Side-chain preferences of a minibinder against an archaeal ArnR1-like protein

A phenylalanine in a loop, flanked by proline and isoleucine, marks one edge of the binding site on this archaeal ArnR1-like winged helix-turn-helix domain-containing protein. Nearby helices supply a largely hydrophobic surface bordered by polar groups. All complexes described here are computed models, and their binding outcomes are predicted rather than measured.

The target sequence is: MKLSKPQSLVLFLLGLFYSEYEKRFAGKPFKPFLNKVDFISFVRSAGLINKGVRALYKNLEFLEKNKLISYKGKSLYFTPKGRKHFNSVYRTVSPFIDVSLEFKTKNILRFLKPVQAKFEK

The starting minibinder, with 65 residues in three helices, is: DMSEFEYQYQMLKAHVAYLSLSLSDEELRERAKKFAESLSEEERKEYLANFEKALKEVREARAKQ

This is the structural model for those sequences.
Amino acid sequence: MKLSKPQSLVLFLLGLFYSEYEKRFAGKPFKPFLNKVDFISFVRSAGLINKGVRALYKNLEFLEKNKLISYKGKSLYFTPKGRKHFNSVYRTVSPFIDVSLEFKTKNILRFLKPVQAKFEK
Amino acid sequence: DMSEFEYQYQMLKAHVAYLSLSLSDEELRERAKKFAESLSEEERKEYLANFEKALKEVREARAKQ
């Protein structure tokens, strides 16, 4: 399956959050998830999508239909298939965008707190 | 349709937007300069110019919110 460039960009962003979350919470009893609304808000506030939120929702729907992500309520989950595609995308762009050789920042967790693992009930 | 250059720029901007959630502009610039030391002089100039443009765009987009 081939992703469009906008779809790859959305997958890349999702993968950045999810990969960092998994690193920070490896071995913890809590299941990580990402709130869909918060993710969309971040994408819009960063100026990454200029066509409005409907295009972003369509890209997320495509990723879900192709089983790269899954929803359980309002929570986004990265699938093993999605991780494989993220790793592929990351390797093709990392030589040109990697601004840090070490991710030892304490403050990345500040954003992740609103989207940290919670069971939706 | 997005060109290859626009795609790479948007990926850089996405990464900058992500890291800026936890890092100050000063910290981001320090890391960008350190990474750029591994590049040739011409590549370094291009990368740092694109980095600064991306950081400015992210900050401007957030200020409009």

The binder's first helix lies across target Leu9, Phe12, Leu16 and Leu48. Its second meets the target loop containing Phe96, and its third reaches target Ser45 and Ala46. Each design is made from, and compared with, the best so far, called the parent.

The first design has arginine in place of Ser3, leucine in place of Tyr18 and tyrosine in place of Phe35. In the parent, Ser3 grazes target Lys5, Phe35 rests on target Asp98, and Tyr18 contacts target Leu16, Phe17 and Ile108 while hydrogen bonding to the Leu16 backbone. This design is predicted to bind far more weakly, and its placement is uncertain. Losing the ring at position 18 may matter, but that replacement is not isolated.

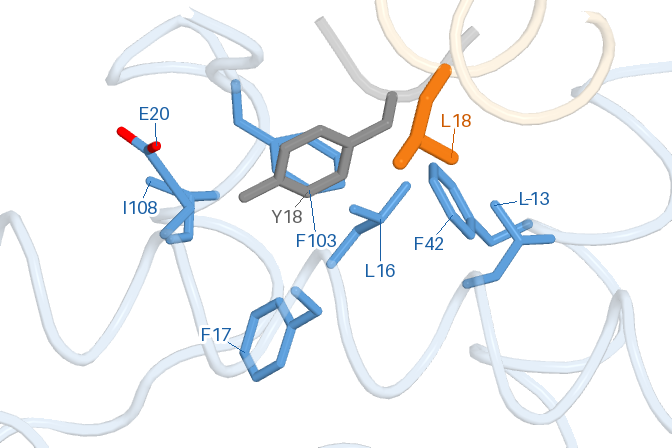
Leucine (orange) in place of Tyr18 (gray), with target residues including Leu16, Phe17 and Ile108 in blue. The close-ups each come from a single predicted structure, whose polar contacts are dashed; a bond that most other predictions lack is treated as absent in the text.

Tyrosine in place of Phe35 next accompanies glycine in place of Lys13 and isoleucine in place of Ala32. Lys13 lies against target Leu48 and hydrogen bonds to the Gly47 backbone, while Ala32 skims target Val99. Predicted binding is much weaker, with no reliable arrangement of the complex. Glycine could both remove an anchor and loosen the first helix, although the other replacements may contribute.

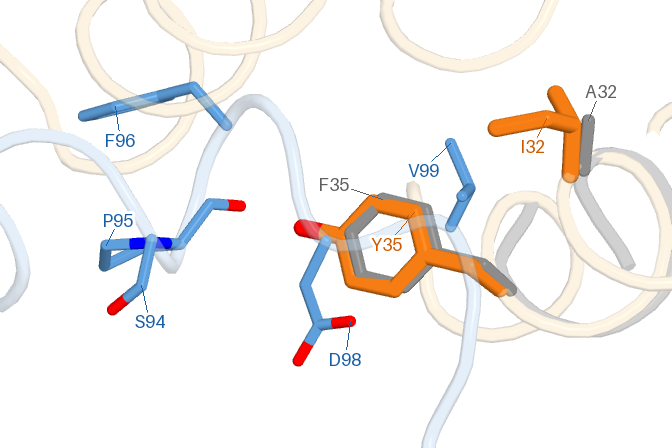
Tyrosine in place of Phe35 and isoleucine in place of Ala32, overlaid on the parent's pose near target Phe96, Asp98 and Val99.

Arginine in place of Tyr7 removes a first-helix ring that lies against target Lys5 and Ser8. The design is predicted to bind more weakly. It cannot be positioned with confidence, so repulsion from target Lys5 is only a conjecture.

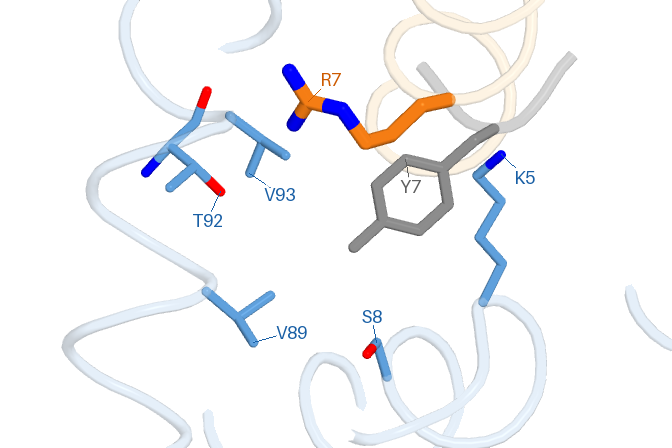
Arginine in place of Tyr7, overlaid on the parent's pose near target Lys5 and Ser8.

One position along, arginine in place of Gln8 alters a residue that only brushes target Phe96. This design is predicted to bind more tightly and becomes the parent. Arg8 settles against Phe96, plausibly because a long, cationic side chain suits an aromatic ring. Binder His15 and Arg31 gain polar interactions with target Asp98, although contacts with target Phe103 and Ile108 recede.

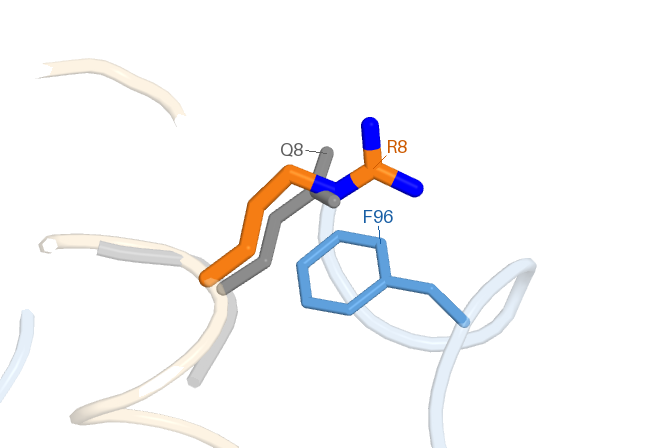
Arginine in place of Gln8, beside target Phe96.

Tyrosine in place of Ala17 enlarges a first-helix residue facing target Phe42. The prediction is for weaker binding. The ring also reaches target Ala46 and Leu48, but binder Leu21 loses target Phe17 and Phe42, suggesting that the added bulk displaces a useful neighbor.

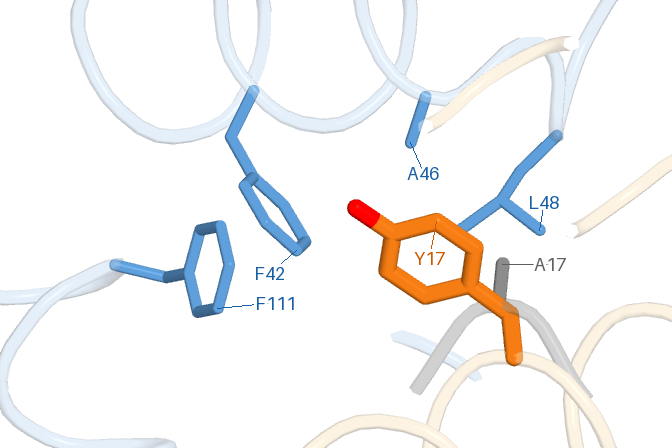
Tyrosine in place of Ala17, among target Phe42, Ala46 and Leu48.

With phenylalanine in place of Arg8, the partner of target Phe96, the design is predicted to bind about as tightly as the parent. Phe8 covers target Val93 as well as Phe96, so side-chain surface may matter more here than charge. Arg8 stays.

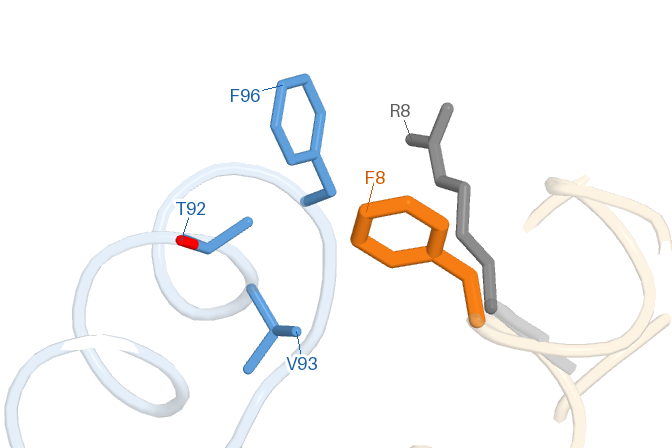
Phenylalanine in place of Arg8, near target Val93 and Phe96.

Lysine in place of Tyr7 exchanges the ring beside target Lys5 and Ser8 for a flexible cation. The result is predicted to bind far more weakly. Binder Lys7 finds no lasting partner, and binder Met2 and Tyr18 lose hydrogen bonds to the target. The ring may therefore help seat the whole helix.

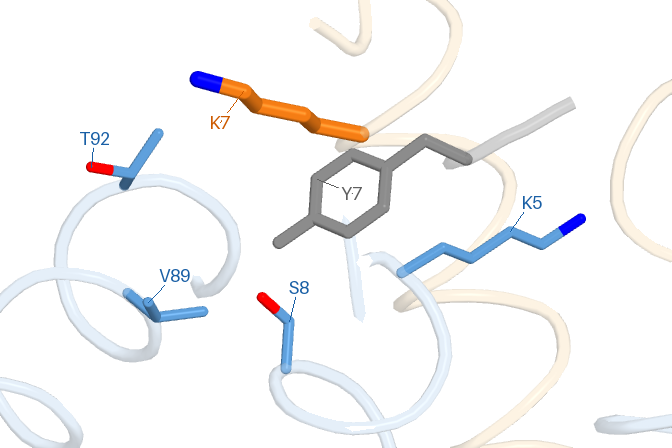
Lysine in place of Tyr7, near target Lys5, Ser8 and Val89.

Another design combines tyrosine in place of Arg8, phenylalanine in place of Tyr18 and tyrosine in place of Phe35. On the target, the old residues touch Phe96, the Leu16 and Phe17 pair, and Phe96 through Asp98, respectively. Predicted binding is essentially unchanged, and the parent is kept. Tyr8 meets target Val93 and Phe96, and Tyr35 retains target Ile97 and Asp98. Phe18 stays on target Leu16 and Phe17 without the hydrogen bond, hinting that the ring matters more than the hydroxyl.

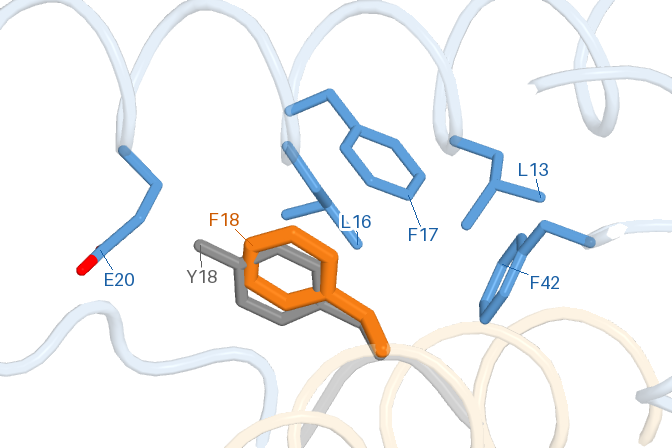
Phenylalanine in place of Tyr18 near target Leu16, Phe17 and Glu20, with the parent overlaid on the new pose.

Glutamate in place of Tyr7 brings a negative charge to the position facing target Lys5 and Ser8. This design is predicted to bind much more weakly. Glu7 touches Lys5 but loses Ser8. Since both signs of charge fare poorly, loss of the broad tyrosine surface is the likelier common cause.

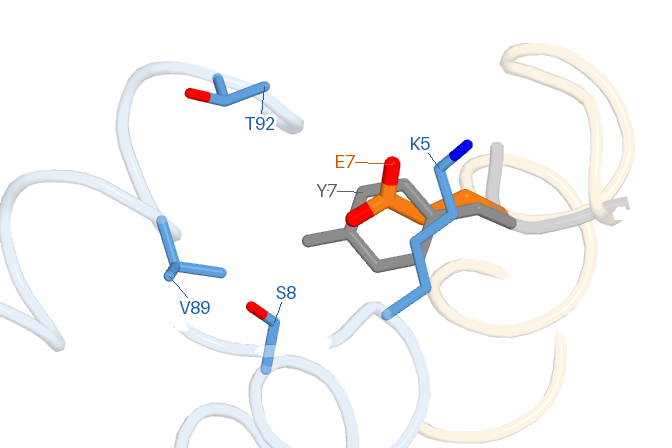
Glutamate in place of Tyr7, near target Lys5 and Ser8.

Methionine in place of Tyr7 comes with arginine in place of Tyr18 and phenylalanine in place of Tyr47. The first two tyrosines sit by target Lys5 and Leu16, respectively, while Tyr47, in the third helix, lightly touches target Phe96 through Asp98. Far weaker binding is predicted, without a dependable pose. Removing both first-helix rings is a plausible cause, though the effects cannot be separated.

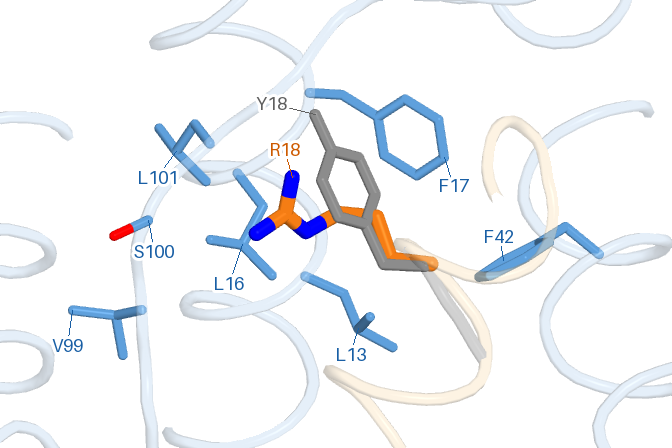
Arginine in place of Tyr18, overlaid on the parent's pose near target Leu16, Phe17 and Val99.

The next design carries valine in place of Phe35, isoleucine in place of Val58 and glutamate in place of Arg62. Phe35 covers target Phe96 through Asp98, Val58 just reaches target Ser45 and Ala46, and Arg62 shares a backbone hydrogen bond with Ser45. It is predicted to bind comparably and is not adopted. Val35 largely withdraws from the loop, Ile58 meets target Ala46, and Glu62 keeps the backbone bond, so a loss and a gain may cancel.

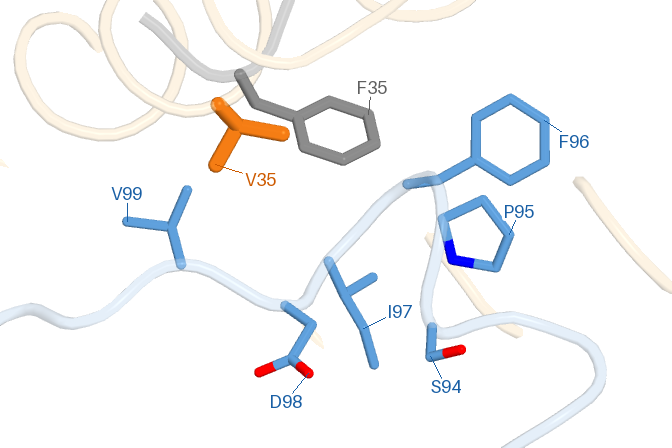
Valine in place of Phe35, beside target Phe96, Ile97 and Asp98.

Isoleucine in place of Val58 is then made alone, at the fringe of target Ser45 and Ala46. Predicted to bind more tightly, this design becomes the parent. Ile58 still makes only glancing contact, while binder Arg31 trades its polar interactions with target Asp98 and Ser100 for contact with Leu101. These contacts do not explain the gain.

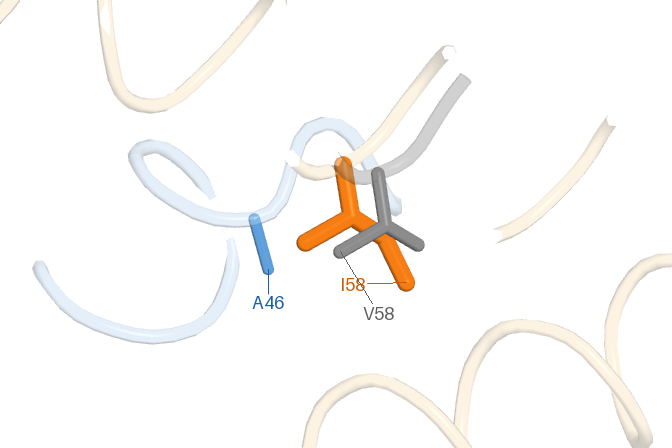
Isoleucine in place of Val58, beside target Ala46.

Methionine in place of Arg31 removes the charge from the second-helix residue now resting on target Leu101. Predicted affinity hardly moves, and Arg31 remains. Met31 only grazes target Asp98, which suggests that this position contributes little in this parent.

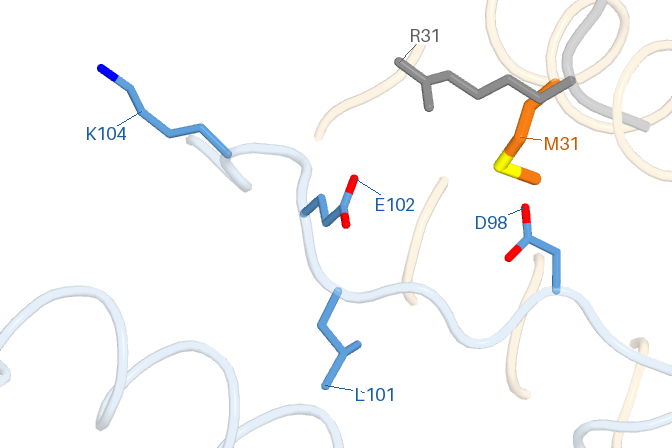
Methionine in place of Arg31, near target Asp98 and Leu101.

Glutamate in place of Arg62, on its own, reverses the charge of the residue whose backbone bonds to target Ser45. The design is predicted to bind about equally well and is set aside. Glu62 keeps only a faint contact with Ser45, so neither the bond nor the positive charge appears essential.

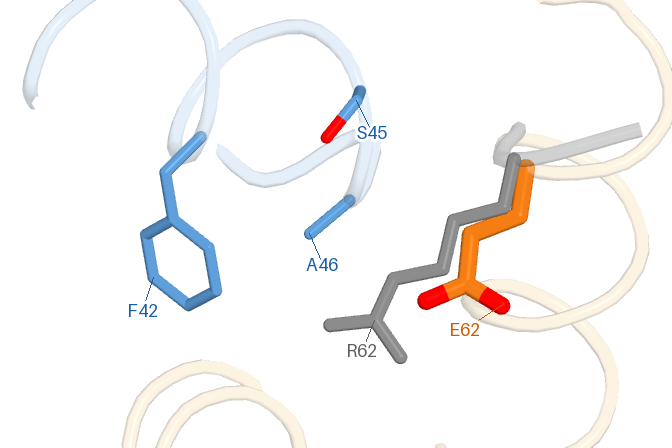
Glutamate in place of Arg62, near target Phe42, Ser45 and Ala46.

Serine in place of Asp1, glutamate in place of Phe5 and serine in place of Ala61 arrive together. Of the old residues, only Ala61 has a steady partner, target Ala46. The combination is predicted to bind more tightly, and all three replacements pass into the parent. Ser61 keeps that contact and hydrogen bonds to the backbone of target Ser45 and Gly47. Binder Ile58 now rests on target Ala46, and binder Arg31 regains its polar interactions. A small hydroxyl satisfying exposed backbone at a helix end is a reasonable explanation, but the other replacements may share the credit.

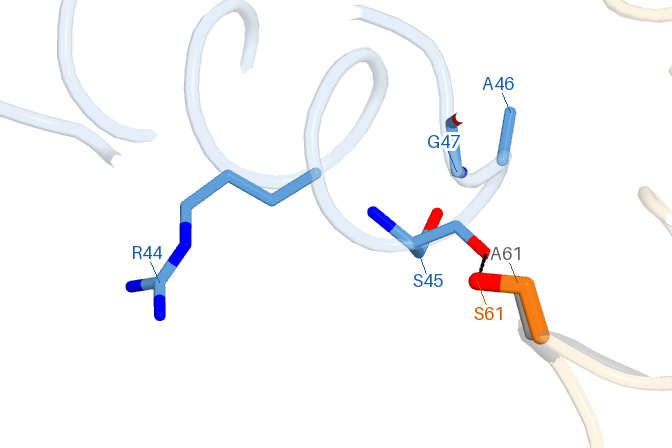
Serine in place of Ala61, beside target Ser45, Ala46 and Gly47.

Isoleucine in place of Met2 changes a residue in the binder's opening loop that touches target Lys5 and Pro6. Binding is predicted to be similar, so Met2 is retained. Ile2 loses Pro6 but keeps the packing and hydrogen bond to Lys5, the latter probably because it uses the binder's backbone.

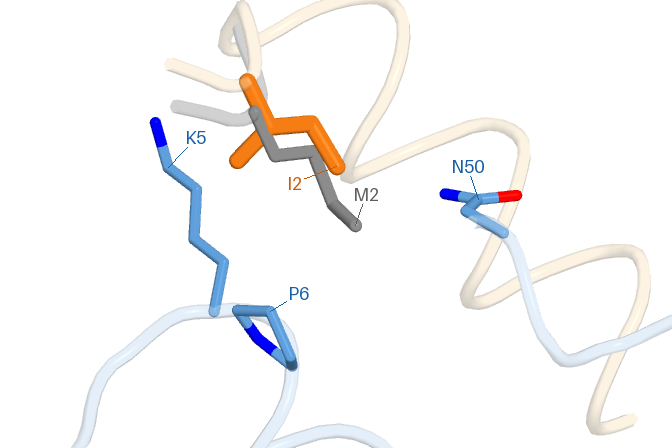
Isoleucine in place of Met2, near target Lys5 and Pro6.

A further design has glycine in place of Glu4, threonine in place of Tyr7 and glutamate in place of Ser61. Glu4 brushes target Lys5, Tyr7 covers target Lys5 and Ser8, and Ser61 bonds to target Ser45 and Gly47. It is predicted to bind far more weakly. Thr7 misses Ser8, and Glu61 touches target Ala46 and Gly47 without the hydrogen bonds. Either loss could contribute, as could a helix loosened by glycine.

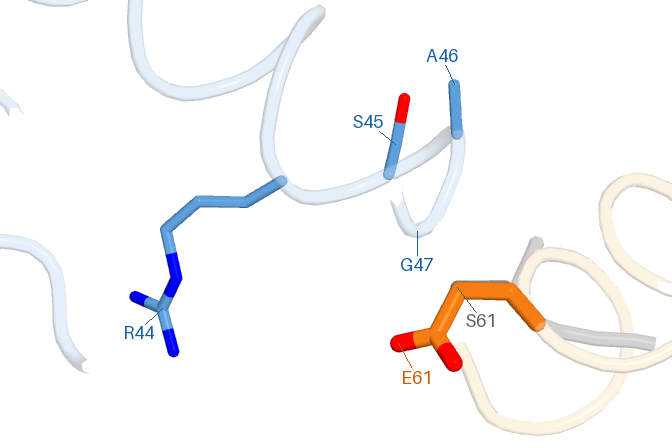
Glutamate in place of Ser61, beside target Ser45, Ala46 and Gly47.

Tyrosine in place of Leu19 puts a ring at a first-helix position with no persistent target contact in the parent. Weaker binding is predicted. Tyr19 reaches target Phe103, and the contacts offer no clear reason for the decline.

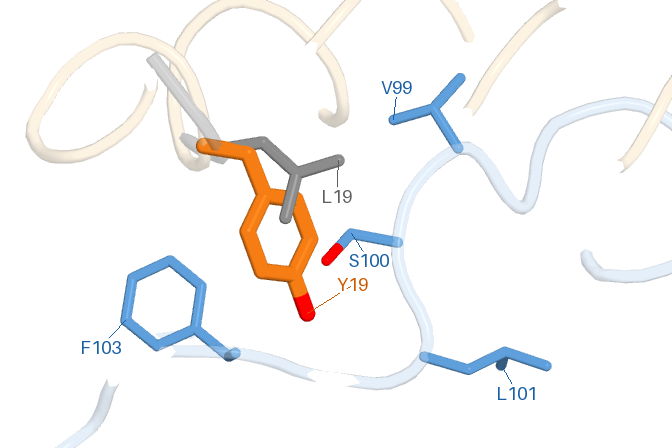
Tyrosine in place of Leu19, near target Val99 and Phe103.

Tyrosine in place of Phe35, now alone, adds a hydroxyl to the ring lying over target Phe96 through Asp98. This design is predicted to bind much like the parent, which is kept. Tyr35 hydrogen bonds to the backbone of target Pro95 but gives up packing against Phe96 and Ile97, apparently an even trade.

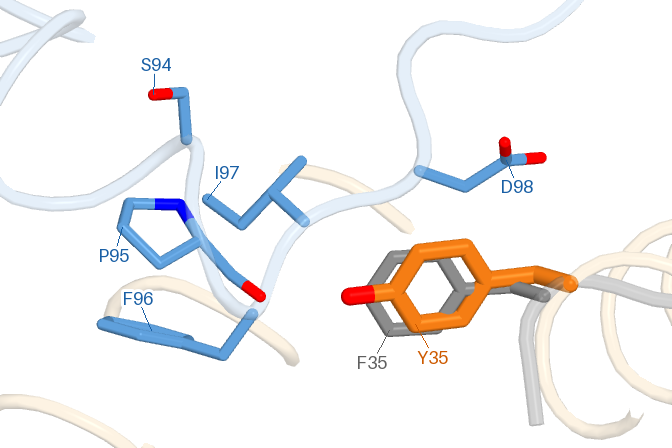
Tyrosine in place of Phe35, beside target Pro95, Phe96 and Asp98.

The best design overall carries Ser1, Glu5, Arg8, Ile58 and Ser61. Its interface is modeled with confidence, and it is predicted to bind far more tightly than the starting minibinder.

Its sequence is: SMSEEEYRYQMLKAHVAYLSLSLSDEELRERAKKFAESLSEEERKEYLANFEKALKEIRESRAKQ

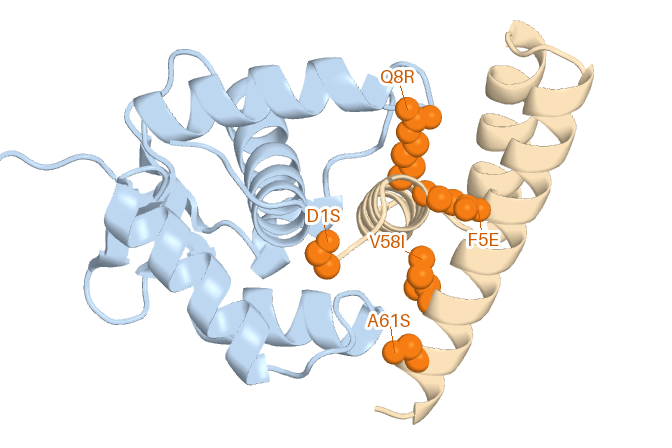
The final complex, with the target in pale blue, the binder in pale orange and side chains that differ from the start as orange spheres.

The predictions favor a binder whose first helix carries the interface, with Met11, Ala14, His15 and Leu21 over the target's hydrophobic surface and Lys13 bonded to the backbone of target Gly47. They favor tyrosine at position 7 against target Lys5 and Ser8, arginine or an aromatic residue at 8 against target Phe96, and a small residue at 17 against target Phe42. On the third helix, isoleucine is preferred to valine at 58. Combined replacements point, less firmly, to an aromatic ring at 18 against target Leu16 and Phe17, and to serine at 61 beside the backbone of target Ser45 and Gly47.

Binder positions 2, 31 and 62 tolerate the alternatives tried, and 35 accepts phenylalanine or tyrosine. The predictions disfavor a charge of either sign at 7 and tyrosine at 17 or 19, even where the larger side chain reaches more of the target. More tentatively, they also disfavor glycine within the first helix.